# Side-chain swaps in a minibinder against an Umezawaea EndoU domain-containing protein

The starting design is a 94-residue, three-helix minibinder. Its second and third helices lie along a largely hydrophobic helical face of the target, an EndoU domain-containing protein from Umezawaea, while the loop after its first helix reaches a more polar region of strands and loops. All structures and binding effects here are computed predictions, not laboratory measurements.

Target sequence: MSTFDEIAKVCQEVIGMTADLGARLRTLADLADVAPVLEETVATAVRDHVGLTPSGAPVYPVPPGLTEPFTLPRHPMPDPLHTHIFEGHRRRLRLLGYHHHSGGGIDLLGRTTPDLRQVYEARLEHVLPDGRTAAKVNSSFFPDHWSRHEVAHAIRCAFEGRTPVVRDDGRPTLSQWEGRYRGVLIRGFVTAGQDSRTAAFDDVSTAWPVYAPREVP

Starting design: SDEEDEELEEEIERTYRELVEIYRAVEFDQDDSLLQQAMEALLDLARLILEFVRLVRKKPLSKEKRRKLEKEAKELIEEVYKGMKDFKEFIDRL

Modelled complex:
């Protein structure tokens, strides 16, 4: 079983556990005659209360002139989102980010045929000094011909028009959002613990294009 | 008693805040959609349990019924907490 298959199995077990525990709680809520109030109160609290929203420095700056035009200069210093998208980084044996291959900094393995929007996927590997390999099994890439400025603009536009990604149980996710830019579906996260519906663009922690190889004209 | 009821609610609220901090410690990326969904489901449930306890405190229930409901709520939050800690330990091994 691969690491990613193991992740999926554990996640499904946790989701199943929460469904079972949720059903038990709803039984208790029915016994206490609070079921309608409970669901309304929590749904409202999740949407309006952001006790899950961390305070933080600007983590994902996009130049203030992005909306004025692509003619404005890029922010001169790297930021966490910029670094994440264009350079990537490593946590132990996981490679994270790297969604635009404009600089050629990491060799792509198993690069797929680009879709109609010129989005593609590839595997990443990096051999560490001690001989171990850090990896990302699947990274999707914005079109190579987009400038870094256009990638940043695309993410901002998608985020500004965003909707939450819907979980398997039909409920909207808290941190995961999606939107579109020139037909490219873009998904991302806001910083963990924030609500994507109310977060600012500065709270975007990552974004990637969704590869759609079966889309037809 | 009112003191015992307040102690339980505070315990559950403290547990919920700890779960939020566990969630905030995770760095999500493209391949982590299922991880994020799993952790968010646990947080949703923990919040529901906390609100349940708050609502039960306001209901005119017998002491026996209230104690039973609160005992079940404590068992539920403990199961959520155990699951979240096990899940974080799994993530830390990745």
């Amino acid at each position: 079983m691969s690491t990613f298959d193991e992740i999926a199995k554990v996640c499904q077990e946790v989701i199943g556990m929460t469904a079972d525990l949720g059903a038990r709680l709803r039984t208790l809520a029915d016994l206490a005659d609070v079921a309608p109030v409970l669901e309304e109160t929590v749904a409202t609290a999740v949407r309006d209360h952001v006790g899950l929203t961390p305070s933080g420095a600007p983590v994902y700056p996009v130049p203030p002139g992005l909306t004025e035009p692509f003619t404005l200069p890029r922010h001169p210093m790297p930021d966490p989102l910029h670094t994440h998208i264009f350079e990537g980084h490593r946590r132990r044996l996981r490679l994270l980010g790297y969604h635009h291959h404009s600089g050629g900094g990491i060799d792509l393995l198993g690069r797929t045929t680009p879709d109609l929007r010129q989005v593609y996927e590839a595997r990443l590997e990096h051999v560490l000094p001690d001989g171990r390999t850090a990896a990302k099994v699947n990274s999707s890439f914005f079109p190579d011909h987009w400038s870094r400025h256009e990638v940043a603009h695309a993410i901002r536009c998608a985020f500004e028009g965003r909707t939450p990604v819907v979980r398997d149980d039909g409920r909207p996710t808290l941190s995961q959002w999606e939107g579109r830019y020139r037909g490219v579906l873009i998904r991302g996260f806001v910083t963990a613990g924030q609500d994507s519906r109310t977060a600012a663009f500065d709270d975007v922690s990552t974004a990637w294009p969704v590869y759609a190889p079966r889309e037809v004209p | 008693s009112d003191e015992e009821d307040e102690e339980l609610e505070e315990e559950i609220e403290r547990t919920y805040r700890e779960l939020v901090e566990i969630y905030r410690a995770v760095e999500f990326d493209q391949d982590d959609s299922l991880l994020q969904q799993a952790m968010e489901a646990l947080l949703d449930l923990a919040r529901l349990i906390l609100e349940f306890v708050r609502l039960v405190r306001k209901k005119p229930l017998s002491k026996e019924k209230r104690r039973k409901l609160e005992k079940e709520a404590k068992e539920l939050i403990e199961e959520v907490y155990k699951g979240m800690k096990d899940f974080k330990e799994f993530i830390d091994r990745l």

Target residues are labelled as such; all others belong to the binder. Each variant is built on the best design so far.

## E51L+E79R

E51, in helix 2, rests against target T41. E79, in helix 3, touches target L21 and forms a salt bridge with target R24. Set against the starting design, this variant is predicted to bind far worse. It yields no reliable pose, so its contacts cannot be read. Placing arginine beside target R24 plausibly turns attraction into repulsion.

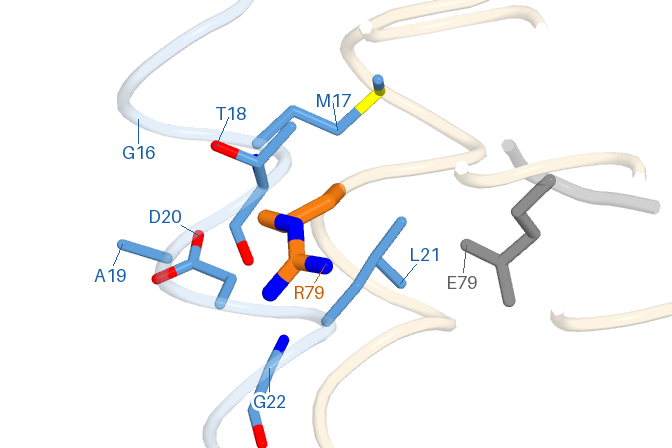
E79R overlaid on the earlier pose near target D20 and L21, with the old side chain gray, the new one orange and target residues blue. These views use one predicted model apiece and draw its polar contacts as dashes; the description keeps to bonds found in a majority of the models.

## L34Q+E51R

L34, early in helix 2, contacts target A8 and C11, and E51 touches target T41. Benchmarked against the starting design, the variant ranks far higher for predicted binding, and both swaps are carried forward.

Q34 keeps the contact with target C11. R51 lies against target L38 and hydrogen-bonds to target T41, and Q30 gains a hydrogen bond to target K136. Arginine's long stem and polar tip may suit this mixed surface, though neither swap can be credited alone.

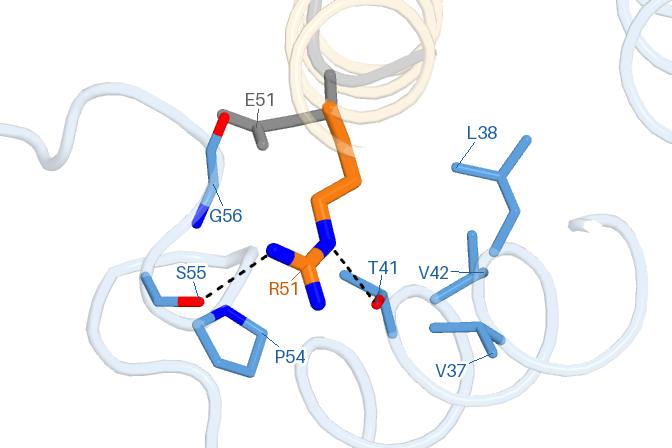
E51R beside target L38, T41 and V42.

## Q30N+V80I

Loop residue Q30 lies against target H99 and W208 and hydrogen-bonds to target K136 and S140. V80, in helix 3, only grazes target L21. The modelled interaction loses a great deal of strength.

The pose changes. N30 keeps most partners but trades target S140 for the backbone of target N138, while I80 meets target V10. The shorter amide may lack the reach to hold the original arrangement.

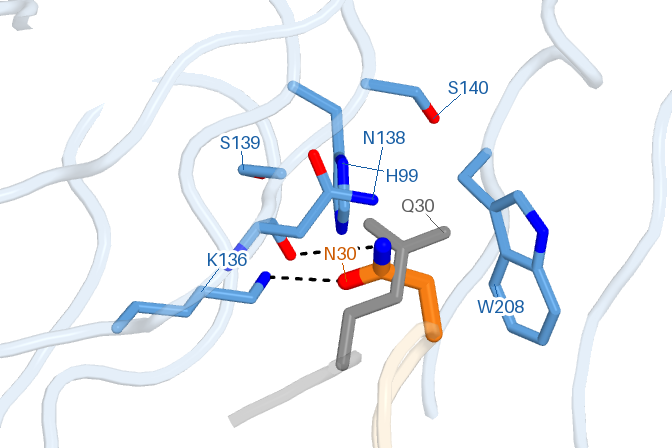
Q30N among target H99, K136, N138, S140 and W208.

## L42F+R47G

In helix 2, L42 sits against target V14 and T18, while R47 has no lasting partner. The variant behaves computationally as an equivalent binder and is not kept. F42 retains both contacts and adds target M17, suggesting room for a larger hydrophobe but no evident reward. G47 remains unengaged.

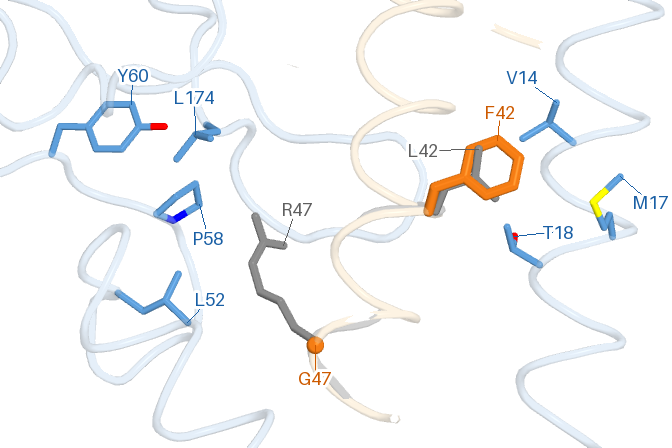
L42F+R47G with target V14, M17, T18 and L174.

## D29I+L76Y

Loop residue D29 touches target L96, hydrogen-bonds to target H84 and the backbone of target G97, and pairs with target K136. L76, in helix 3, nestles against target L21, R24 and L25. Compared with the best design so far, predicted binding is inferior.

The pose shifts, I29 loses its partners, and neighbouring E27 and F28 lose contacts too. Y76 keeps leucine's contacts and adds target L28. The likelier culprit is isoleucine, which cannot replace a carboxylate's polar bonds.

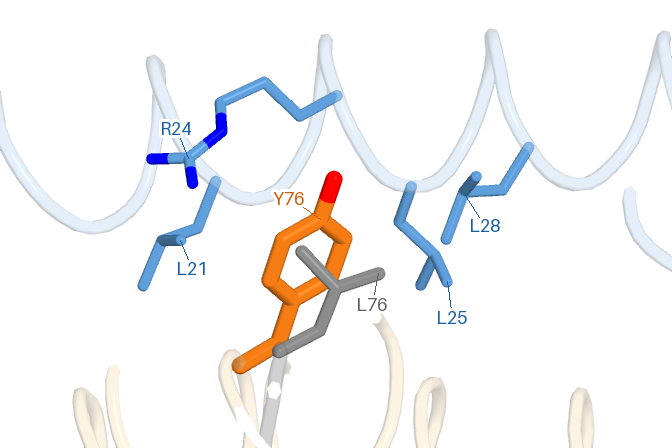
L76Y beside target L21, R24, L25 and L28.

## V20I+A73S

V20, in helix 1, has no regular target contact, and A73, in helix 3, just brushes target L28. The variant ranks about equally for predicted binding and is set aside. Both new residues stay just as peripheral, which probably explains the tolerance.

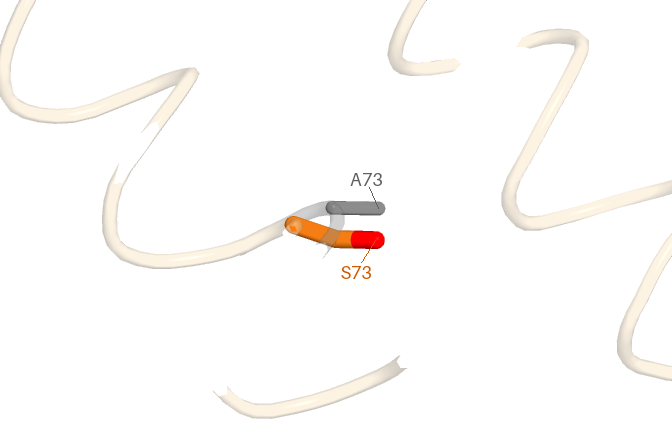
A73S, with no target residue close enough to draw.

## L69K+F87V

These helix 3 residues cover separate hydrophobic patches: L69 meets target L28 and A32, and F87 meets target V10, C11 and V14. The interaction is predicted to weaken.

K69 disengages, V87 touches target M17 instead, and the binder shifts, bringing helix 1 against target F4, C11 and I15. Adding charge at one patch and removing bulk at the other probably loosens the original seating.

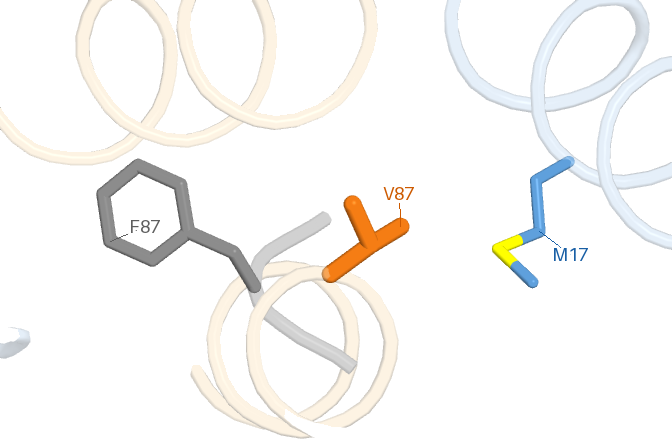
F87V near target M17, with the old binder overlaid on the new pose.

## A73Q+L76G

A73 lightly touches target L28, and L76 covers target L21, R24 and L25. In the prediction, this variant is a severely compromised binder. Neither new residue holds a contact, and Q34 and I49 lose target C11 and L25, respectively. Glycine removes the hydrophobic side chain and tends to destabilize helices; either effect could contribute.

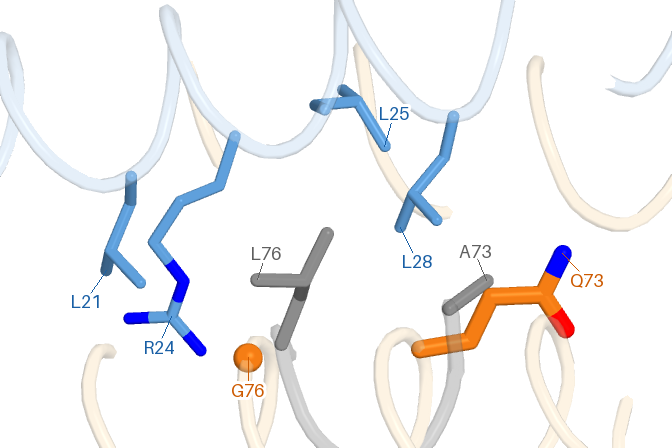
A73Q+L76G opposite target L21, R24, L25 and L28.

## R24G+V80T

The binder's R24, in helix 1, skims target A192 and G193, as V80 does target L21. Predicted binding is indistinguishable from that of the best design so far, which stays. The new residues make the same glancing contacts. Q30 loses its hydrogen bond to target K136, so that bond alone appears dispensable.

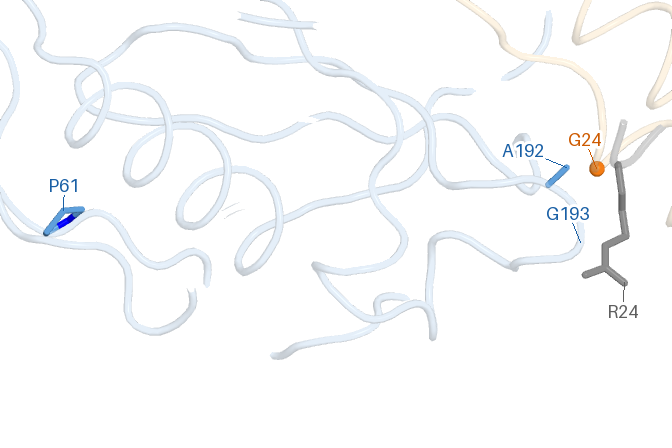
R24G near target P61, A192 and G193.

## Q30V+K59W

Q30 engages target H99, K136, S140 and W208. K59, in the loop after helix 2, touches target V34 and forms a salt bridge with target D33. The variant ranks far lower for predicted binding.

V30 makes no lasting contact, and Y23, F28 and D29 each lose one. W59 lies against target V34 and V37 and hydrogen-bonds to the backbone of target D33, but cannot form the salt bridge. Losing polar anchors at both sites may outweigh the added packing.

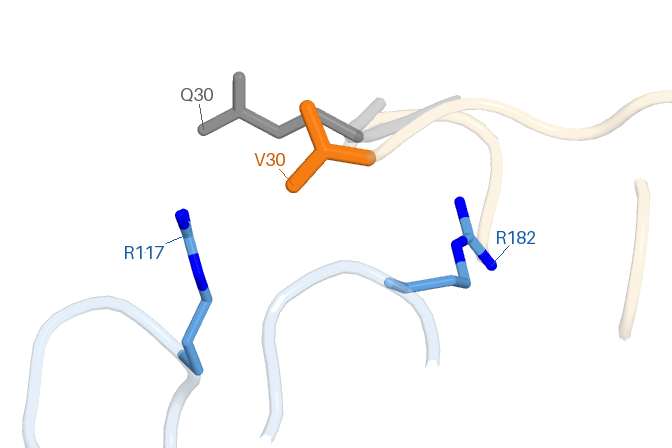
Q30V with target R117 and R182, the old binder overlaid on the new pose.

## L76V+E79K

L76 contacts target L21, R24 and L25, while E79 touches target L21 and pairs with target R24. The modelled interaction loses strength.

V76 no longer reaches target L25, and K79 puts a positive charge beside target R24, which now pairs with the binder's E75. Reduced packing and charge repulsion are both plausible costs, the latter echoing E79R.

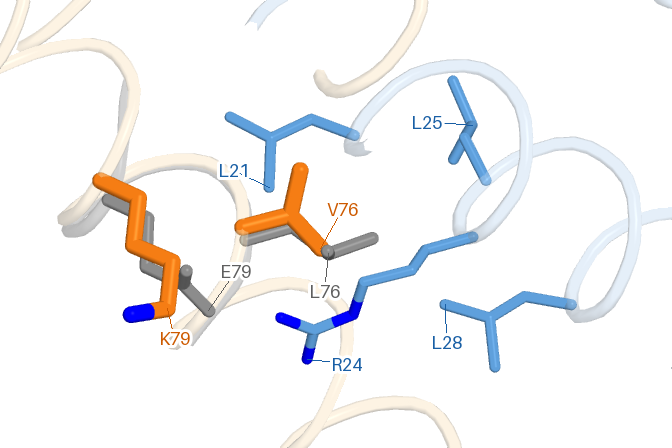
L76V+E79K beside target L21, R24 and L25.

## L42A+L76Q

L42 covers target V14 and T18, and L76 covers target L21, R24 and L25. The variant is modelled as a much poorer binder.

A42 only grazes target M17 and T18, Q76 loses target L25, and R51 loses its hydrogen bond to target T41. Shrinking one leucine and making the other polar probably leaves the hydrophobic face poorly covered.

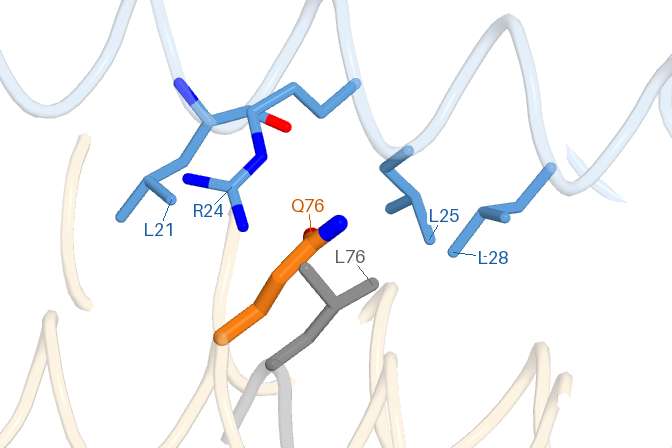
L76Q beside target L21, R24, L25 and L28.

## L48D+R51I

In helix 2, L48 touches target L38 and V42, while R51 lies against target L38 and hydrogen-bonds to target T41. Set against the best design so far, the variant is predicted to bind better, and both swaps are carried forward.

I51 contacts target L38, T41 and V42, while D48 keeps only target V42. Isoleucine may take over the hydrophobic cover that L48 supplied, and aspartate may offset the positive charge where R47 now approaches target R171. Their contributions cannot be separated. Since the earlier E51L came with E79R, it says little against a hydrophobe here.

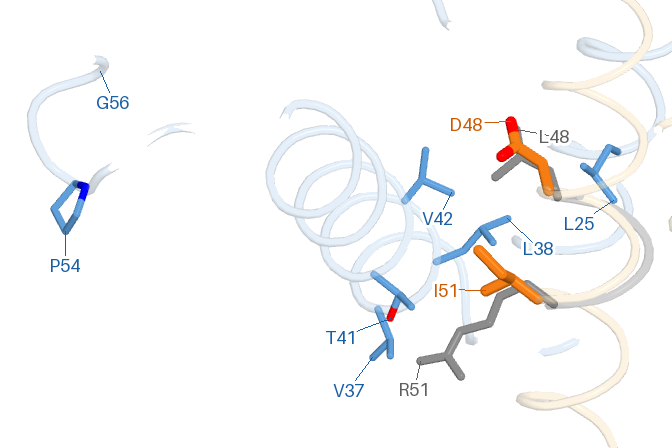
L48D+R51I beside target L38, T41 and V42.

## D29K+R47M

D29 engages target H84, L96, G97 and K136, while R47 sits near the like-charged target R171. The variant ranks far lower for predicted binding.

K29 touches target H84 and L96 but loses the hydrogen bonds and salt bridge, and E27 lets go of target H89. M47 just brushes target G51. Reversing the charge near target K136 probably costs more than any repulsion relieved at position 47.

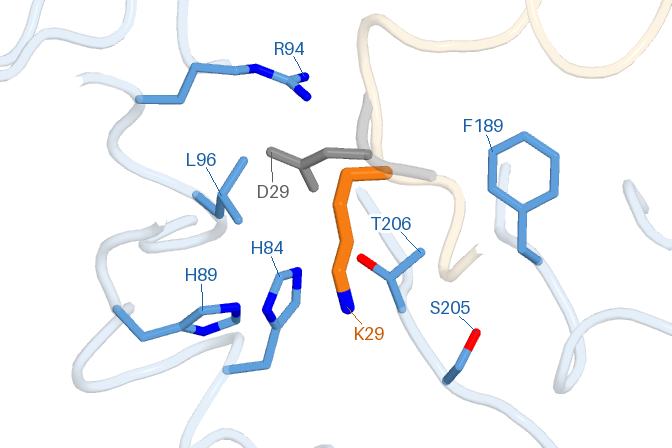
D29K among target H84, H89, R94 and L96.

## S33R+I49V

In helix 2, S33 hydrogen-bonds to target Q176, and I49 rests on target L25. The interaction is predicted to lose strength.

R33 trades target Q176 for a salt bridge with target D168 and a hydrogen bond to the backbone of target V166. V49 keeps its contact, but E40 loses a bond to the backbone of target S175. The long arginine may disturb the local fit.

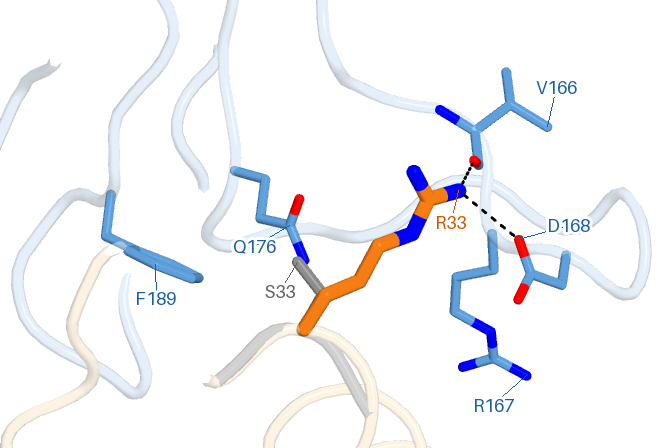
S33R near target V166, D168 and Q176.

## S33R+K63P

S33 again starts out bonded to target Q176, while K63, in helix 3, has no regular partner. The variant behaves computationally as a weaker binder.

R33 again pairs with target D168, and P63 makes no lasting contact. Two losses with different companion swaps point toward S33R, although proline could affect the helix. A new salt bridge need not improve an interface.

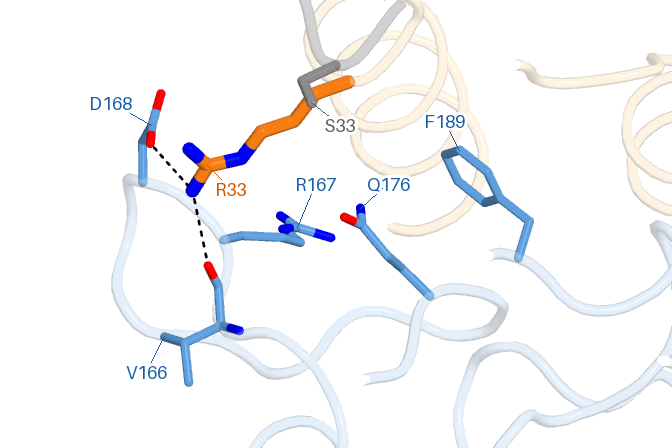
S33R with target R167, D168 and Q176.

## K59F+D92V

K59 pairs with target D33 and touches target V34. D92, late in helix 3, has only slight contact with target R92. Against the best design so far, predicted binding is far inferior.

F59 keeps target V34 but loses the salt bridge, and V92 makes a backbone hydrogen bond to target R92. D48 gains a salt bridge with target R171, while Q30 and F52 each lose a contact. As with K59W, the missing charge is a plausible cause, though unproven.

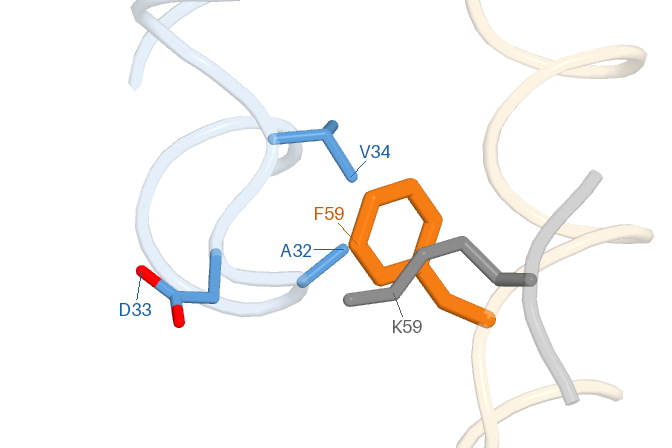
K59F beside target A32, D33 and V34.

## Q30L+F52D

Q30 engages target H99, K136, S140 and W208. F52, in helix 2, sits among target L25, L28, A29, A32, V34 and L38. The variant ranks lower for predicted binding.

The pose shifts, L30 merely grazes target L96, and D52 keeps only target L25. Both sites look mismatched: leucine cannot make glutamine's hydrogen bonds, and aspartate brings charge into a hydrophobic pocket.

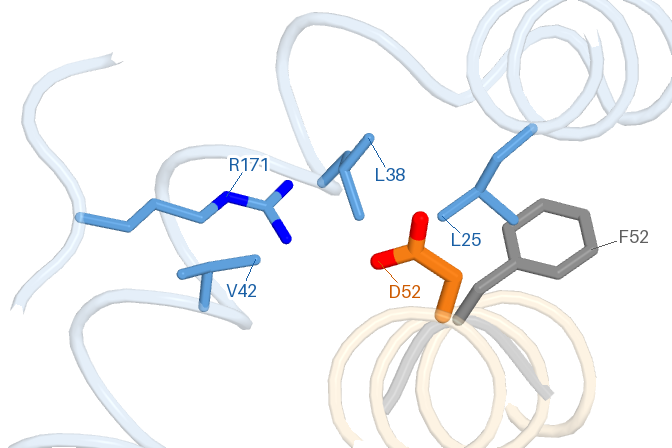
F52D near target L25 and L38, with the old binder overlaid on the new pose.

## The final design

The best design overall carries L34Q+L48D+E51I, with position 51 having passed through arginine. It is predicted to bind far better than the starting design, and its interface is modelled with confidence.

Final sequence: SDEEDEELEEEIERTYRELVEIYRAVEFDQDDSQLQQAMEALLDLARDILIFVRLVRKKPLSKEKRRKLEKEAKELIEEVYKGMKDFKEFIDRL

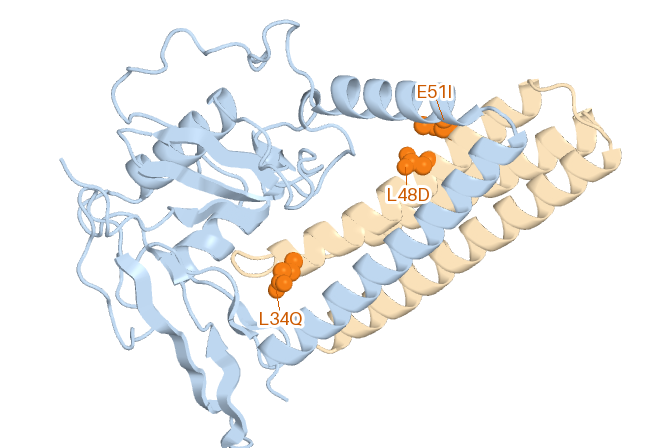
The final complex, with the target pale blue, the binder pale orange and side chains that differ from the start as orange spheres.

## What this target wants from a binder

Because swaps came in pairs, these preferences are inferences. Along the target's helical face, the predictions favor substantial hydrophobes: leucine or phenylalanine at 42 against target V14 and T18, F52 and L69 around target L28, L76 against target L21 and L25, and F87 over target V10, C11 and V14. They also favor I51 over target L38, T41 and V42, together with D48, and Q34 beside target C11.

Around that face, they favor matched polar groups: D29 near target H84 and K136, Q30 reaching target S140, small S33 at target Q176, K59 opposite target D33, and E79 opposite target R24. E40 and D44 also pair with target R167 in the final model, but are never varied.

Peripheral positions 20, 24, 47, 73 and 80 tolerate some swaps without predicted gain. The changes to avoid are shrinking the central hydrophobes or making them polar, placing positive charge at 29 or 79, putting arginine at 33, and replacing the polar anchors at 29, 30 and 59 with hydrophobic side chains.